Designing a minibinder against a DUF4325 domain

A methionine stands out among the small, mostly polar residues of a surface loop on the target, a DUF4325 domain-containing protein from an uncultured Bacteroides species. An 80-residue minibinder is modelled against this loop and its surroundings.

Target sequence: MKTIRLTQAHRGPNSTMFTGRKQGYQVREELKLNQCDKDREEYEISVPEGTTSFNPSFFLGLFYESICNLGGIDNFHEKYKITFEDEDPEVIKCLKEDIADNERQAVIEYNNRK

Starting binder: QFNFSKDMTIILTAREFEDMFAKLIPVSSKNADTVILKAKGKTVLILLIDKNGNVSTVPEPATEEMYKEIEKLYRRQQHR

Here is the predicted structure of the unmutated complex.
């Protein structure tokens, strides 16, 4: 399993939040996730320490196409494991709730894509 | 009519405000660098601060959805 690290630079200057669908898509291109989607590897995606929010817009920009390329949310979970560099259990809980909410929004969009 | 149970202030970049609150608060942050949300009583004050430090203040009626988002960020910013 290979590790891809998200960074402070991906959040933007003075930001503790991952925001923006365009920003998420730009990070997707930087990380070459379209190529990753098609290879035989599994990936850990690490969320950097100090992140206060992982917003649906950014998540969709980063991962919506992966969900489509992989054929749904279950296959996405087999390919990508999102992890958190923060050690505080309350921070981890908040970020896990963000990811769960983001995935629900992605599934809605995926189901409506016809 | 919604009333905030506590006073909360959060500080956002304009991009963060646009991303999180544009659907909840009908205020444009297009010309701002920084947005301060002050939740008090029945009102959220939106302070739009441009690159030169000029402040525009817009009041909006409080809603439960605003409270939930503001309180979530307020708590997360307190944890650091």

Nothing here is measured: the structures are computed, and every verdict on binding is a prediction drawn from the modelled interface. Each round alters the parent, the best binder so far, and is compared with it. Substitutions are always in the binder.

Problem: Ala14, in the binder's first helix, has no steady target contact. With glycine in its place, is the binder predicted to hold on as well as before?

Solution: No, far less well, and the model cannot place it reliably. Contacts do not explain this, but flexible glycine may destabilize the helix.

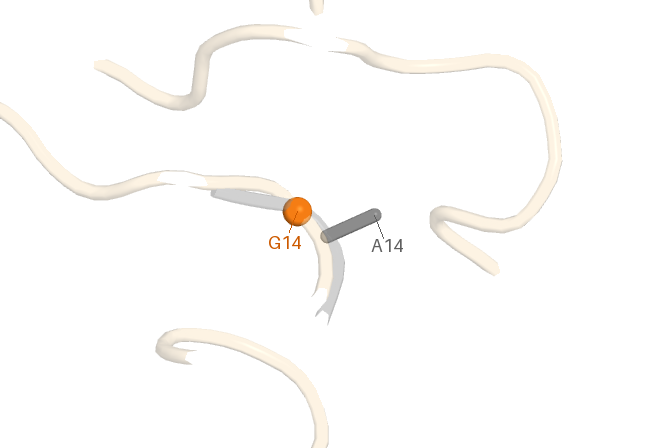
Glycine in place of Ala14, with no target residue near enough to draw; close-ups show old side chains gray, new ones orange and target residues blue. Here and below, any dashes link polar atoms that lie close in one sampled model; the text follows the consensus of the predictions, so the two can differ.

Problem: Asp19, in the same helix, rests against target Thr19 and hydrogen-bonds to target Asn55, Ser57 and the Gly20 backbone. What does proline in its place do to predicted affinity?

Solution: It lowers it sharply, leaving no dependable pose. Proline cannot make those bonds and probably distorts the helix too.

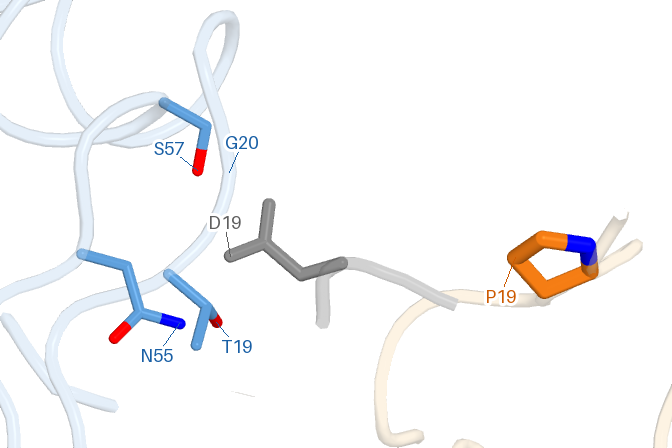
Proline in place of Asp19, overlaid on the parent's pose, with target Thr19, Gly20, Asn55 and Ser57.

Problem: Binder Met20 lies against target Met17 and Asn55, while loop residue Lys30 has no steady contact. How do asparagine in place of Met20 and glutamate in place of Lys30 look for binding?

Solution: Promising: predicted binding improves, and this becomes the parent. Asn20 hydrogen-bonds to target Asn55, while Glu30 stays off the interface. Pairing two amides is a plausible gain, though neither substitution is tested alone.

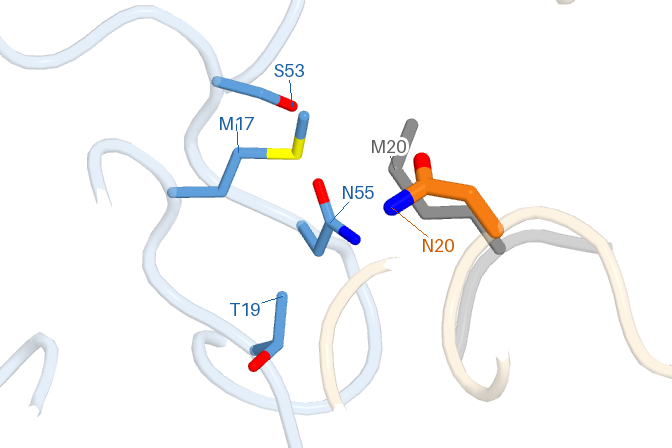
Asparagine in place of Met20, with target Met17, Thr19, Ser53 and Asn55.

Problem: With glutamine in place of Asn20, the new partner of target Asn55, is the binder expected to keep its hold?

Solution: No, it is predicted to hold less well, so asparagine stays. Glutamine keeps the hydrogen bond and also touches target Met17, as methionine did. The shorter side chain may simply fit this spot with less strain.

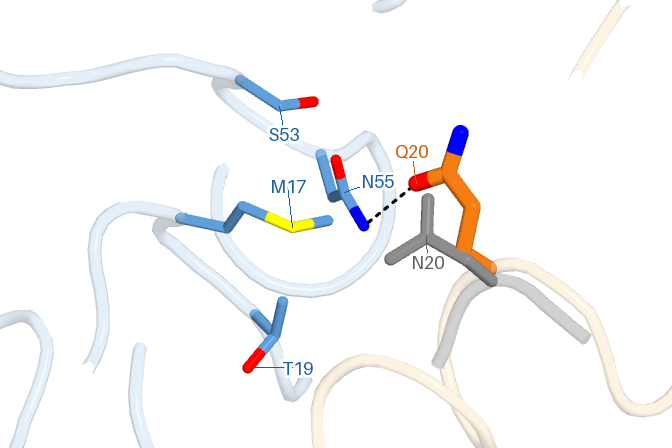
Glutamine in place of Asn20, with target Met17, Thr19, Ser53 and Asn55.

Problem: Arg15, in the first helix, hydrogen-bonds to target Thr19 and the Arg11 backbone and leans on target Gln23. The binder's terminal Arg80 has no steady contact. What do glutamate in place of Arg15 and proline in place of Arg80 do to computed affinity?

Solution: They lower it greatly, and the pose becomes uncertain. Losing Arg15's hydrogen-bond donors is the likelier cause, but proline may contribute.

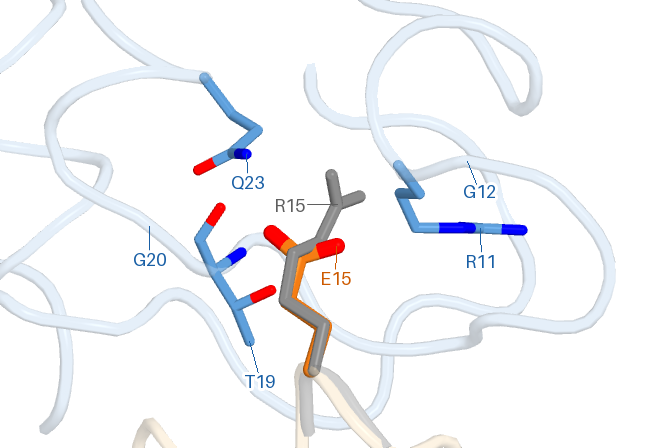
Glutamate in place of Arg15, overlaid on the parent's pose, with target Arg11, Thr19 and Gln23.

Problem: How does glutamine in place of Arg15, alone at that contact with target Arg11, Thr19 and Gln23, look for binding?

Solution: Very poor: predicted binding deteriorates, with no trustworthy pose. Even a neutral replacement fares badly, suggesting that arginine's reach and several donors matter.

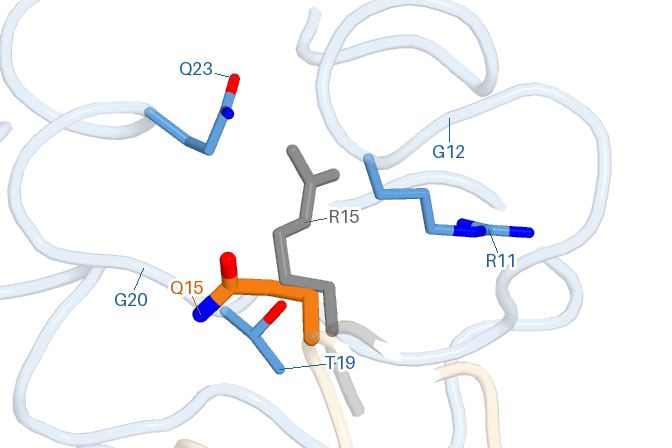
Glutamine in place of Arg15, with target Arg11, Thr19 and Gln23.

Problem: Thr13, on a binder strand, touches target Asn14 and Ser15. Arg76, in the second helix, lies against target Thr52 and Cys94, hydrogen-bonds to the Thr52 backbone and forms a salt bridge with target Asp98. With histidine in place of Thr13 and tryptophan in place of Arg76, does the modelled hold last?

Solution: No, it is predicted to be far weaker, with no settled pose. Tryptophan cannot form the salt bridge and histidine may crowd the target loop; either could be responsible.

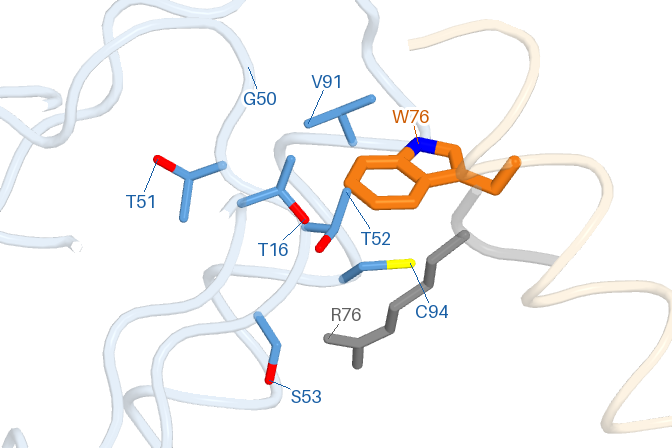
Tryptophan in place of Arg76, overlaid on the parent's pose, with target Thr52, Val91 and Cys94.

Problem: Arg76 pairs with target Asp98, and Arg80 still lacks a steady partner. What do glutamate in place of Arg76 and asparagine in place of Arg80 do to expected affinity?

Solution: Predicted affinity falls steeply, and the binder's position is unresolved. Glutamate would probably repel target Asp98, though the two effects cannot be separated.

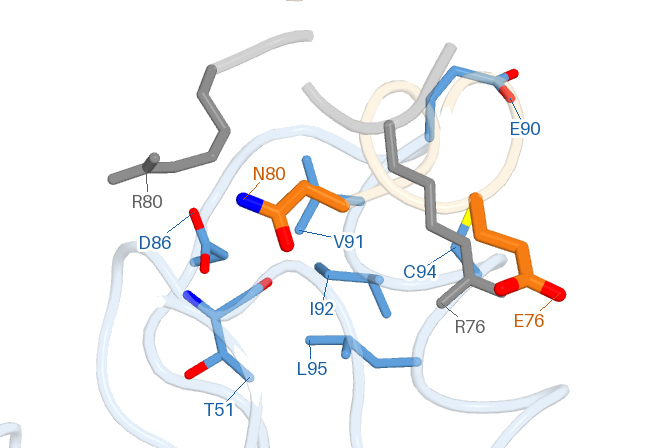
Glutamate in place of Arg76 and asparagine in place of Arg80, overlaid on the parent's pose, with target Asp86, Glu90, Val91 and Cys94.

Problem: Gln77, in the second helix, has no steady target contact. How does leucine in its place look for binding?

Solution: Promising: modelled binding improves, and leucine is carried forward. It settles against target Met17 and Thr52, probably burying nonpolar surface that glutamine left unused.

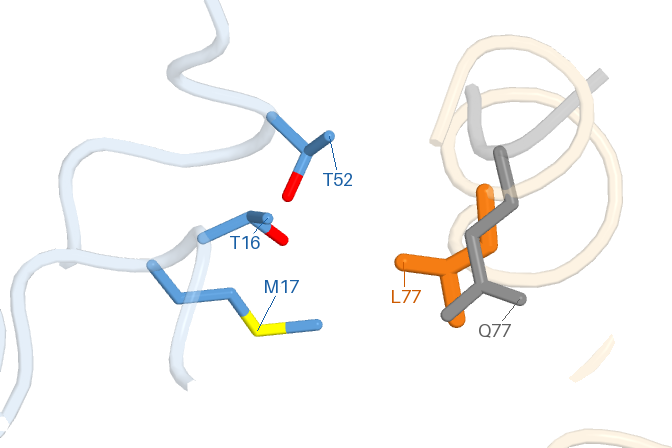
Leucine in place of Gln77, with target Thr16, Met17 and Thr52.

Problem: Glu69, earlier in that helix, also lacks a steady target contact. With glutamine in its place, is the binder predicted to hold on as well?

Solution: Yes, and even better in the model, making this the parent. Gln69 stays off the interface, but binder Lys72 gains a salt bridge with target Asp98. Removing a negative charge one turn away may free the lysine to reach across.

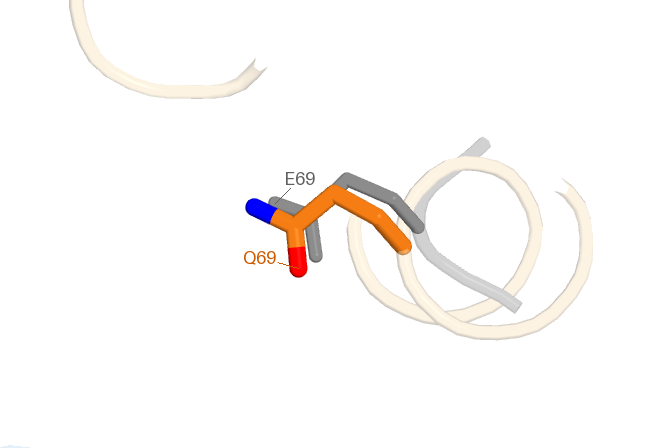
Glutamine in place of Glu69, with no target residue near enough to draw.

Problem: Leu12, on the binder's strand, only grazes target Met17. What does glutamine in its place do to predicted affinity?

Solution: It lowers it drastically, and no reliable complex emerges. So faint a contact hardly explains this; leucine may support the binder's own fold.

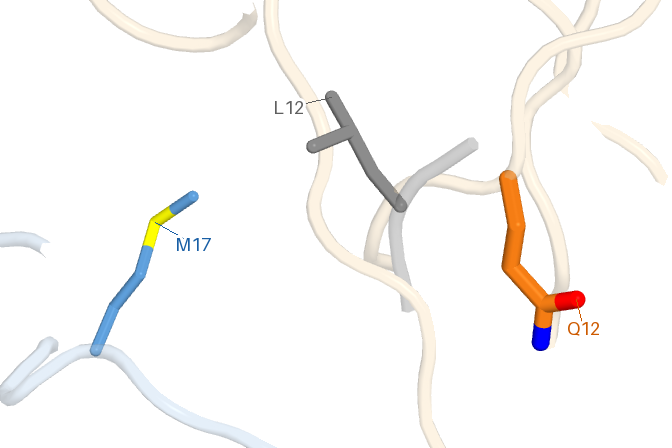
Glutamine in place of Leu12, overlaid on the parent's pose, with target Met17.

Problem: How does tyrosine in place of Asp19, the partner of target Thr19, Gly20, Asn55 and Ser57, look for binding?

Solution: Very poor: computed binding deteriorates and the placement is doubtful. A bulky ring with one hydroxyl probably cannot replace a compact carboxylate accepting several hydrogen bonds.

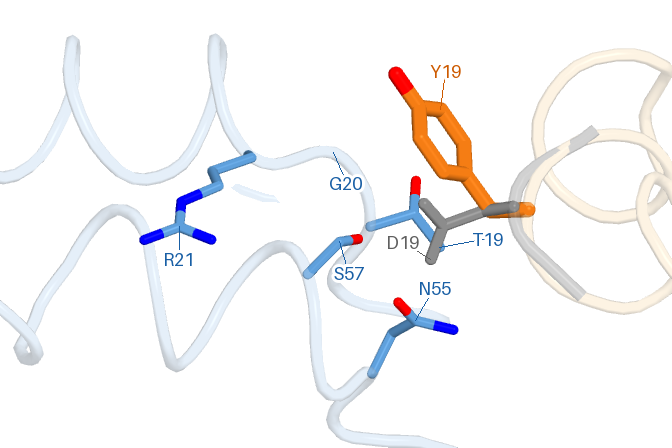
Tyrosine in place of Asp19, with target Thr19, Gly20, Arg21, Asn55 and Ser57.

Problem: Asp19 keeps that polar network, and Leu77 touches target Met17 and Thr52. With phenylalanine in place of Asp19 and tyrosine in place of Leu77, does the predicted hold survive?

Solution: No, the modelled hold is far weaker, without a credible pose. Losing aspartate could suffice, as it does in other rounds, so this says little about Tyr77.

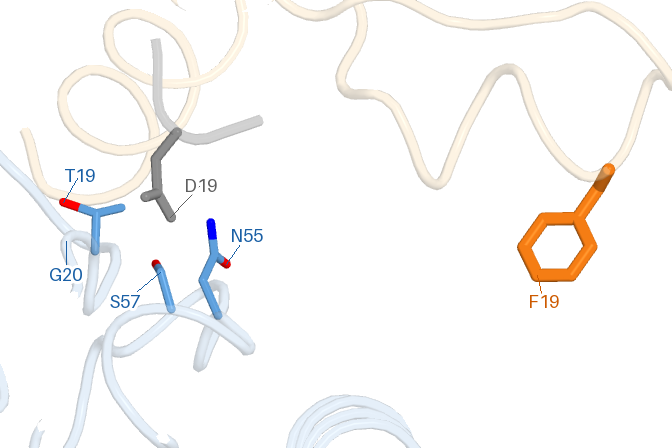
Phenylalanine in place of Asp19, overlaid on the parent's pose, with target Thr19, Gly20, Asn55 and Ser57.

Problem: Glu16, in the first helix, hydrogen-bonds to target Ser15 and the Thr16 backbone and lies against target Ser15 and Met17. What does lysine in its place do to modelled affinity?

Solution: It lowers it heavily, leaving the pose undetermined. This loop seems to need a hydrogen-bond acceptor, and lysine's side chain only donates.

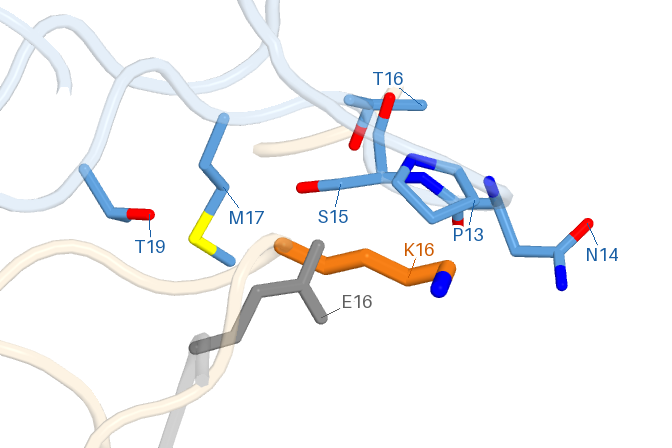
Lysine in place of Glu16, overlaid on the parent's pose, with target Ser15, Thr16 and Met17.

Problem: How does leucine in place of Asp19, facing target Gly20, Asn55 and Ser57, look for binding?

Solution: Very poor: predicted binding deteriorates, again without a firm pose. Leucine is close to aspartate in shape and suits helices, which points to the lost hydrogen bonds as the common problem here.

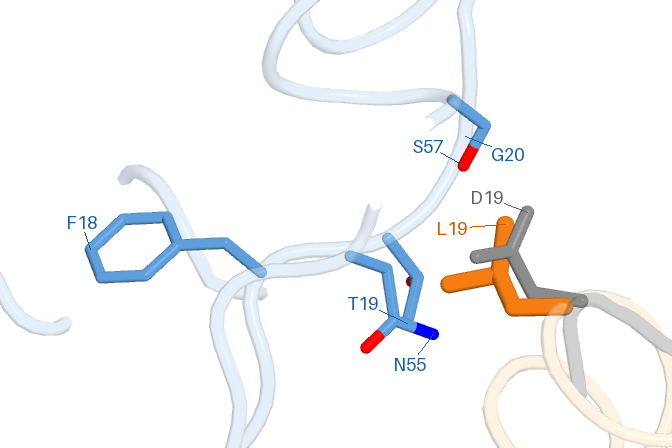
Leucine in place of Asp19, overlaid on the parent's pose, with target Thr19, Gly20, Asn55 and Ser57.

Problem: Leu73, in the second helix, rests on target Met17, and in this parent Arg80 touches and hydrogen-bonds to target Thr16. With glutamine in place of Leu73 and lysine in place of Arg80, is the binder expected to hold on as well?

Solution: No, it is predicted to hold far less well and cannot be positioned reliably. A polar amide probably suits methionine poorly, but lysine may also miss arginine's contact.

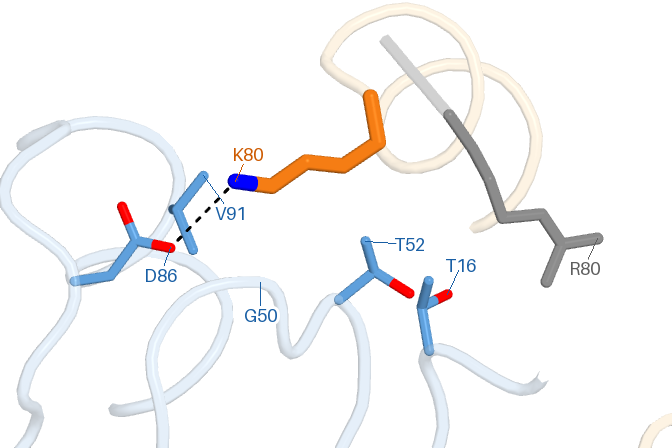
Lysine in place of Arg80, with target Thr16, Thr52 and Asp86.

Problem: What does valine in place of Leu73, against target Met17, do to predicted affinity?

Solution: It lowers it, so leucine stays. Valine hardly reaches target Met17. Binder His79 gains contact with target Glu90 and Val91, but Lys72 loses its salt bridge, Arg76 its bond to the target Cys94 backbone, and Leu77 its contact with target Thr52. The shorter side chain may let the helix shift.

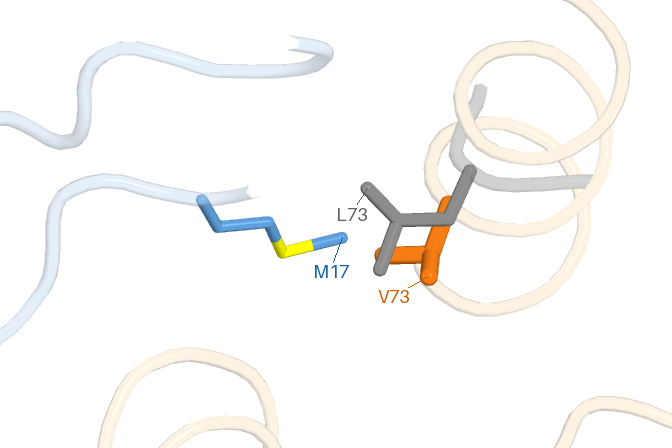
Valine in place of Leu73, with target Met17.

The best design carries asparagine in place of Met20, glutamate in place of Lys30, glutamine in place of Glu69 and leucine in place of Gln77. It is predicted to bind far better than the starting binder, with a confidently modelled interface.

Final binder: QFNFSKDMTIILTAREFEDNFAKLIPVSSENADTVILKAKGKTVLILLIDKNGNVSTVPEPATEEMYKQIEKLYRRLQHR

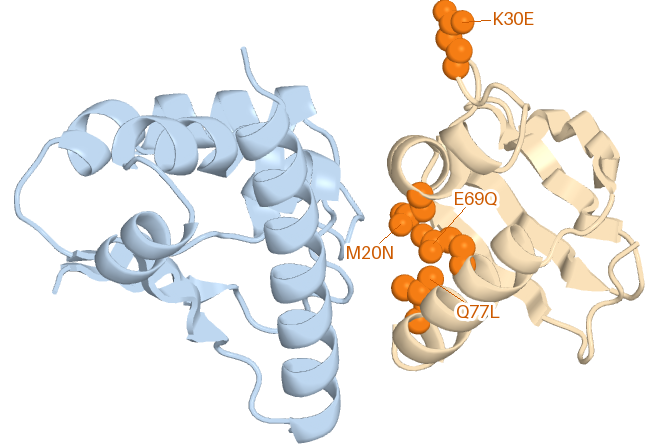
The final complex, with the target pale blue, the binder pale orange and side chains that differ from the start as orange spheres.

The predictions favor precise polar contacts from the binder's first helix: Arg15 reaching target Thr19 and Gln23, Glu16 accepting bonds from target Ser15 and Thr16, Asp19 linking target Gly20, Asn55 and Ser57, and a short amide, Asn20, beside target Asn55. From the second helix they favor leucines at 73 and 77 against target Met17, and a neutral residue at 69. Positive Lys72 and Arg76 meet target Asp98, and Arg80 meets target Thr16, although none of these is varied alone.

The predictions argue against nonpolar or aromatic residues at binder position 19, giving up Arg15, reversing Glu16's charge, lengthening Asn20 or shortening Leu73. They also disfavor glycine at 14 and glutamine at 12, where the original residues scarcely meet the target but may keep the binder in shape.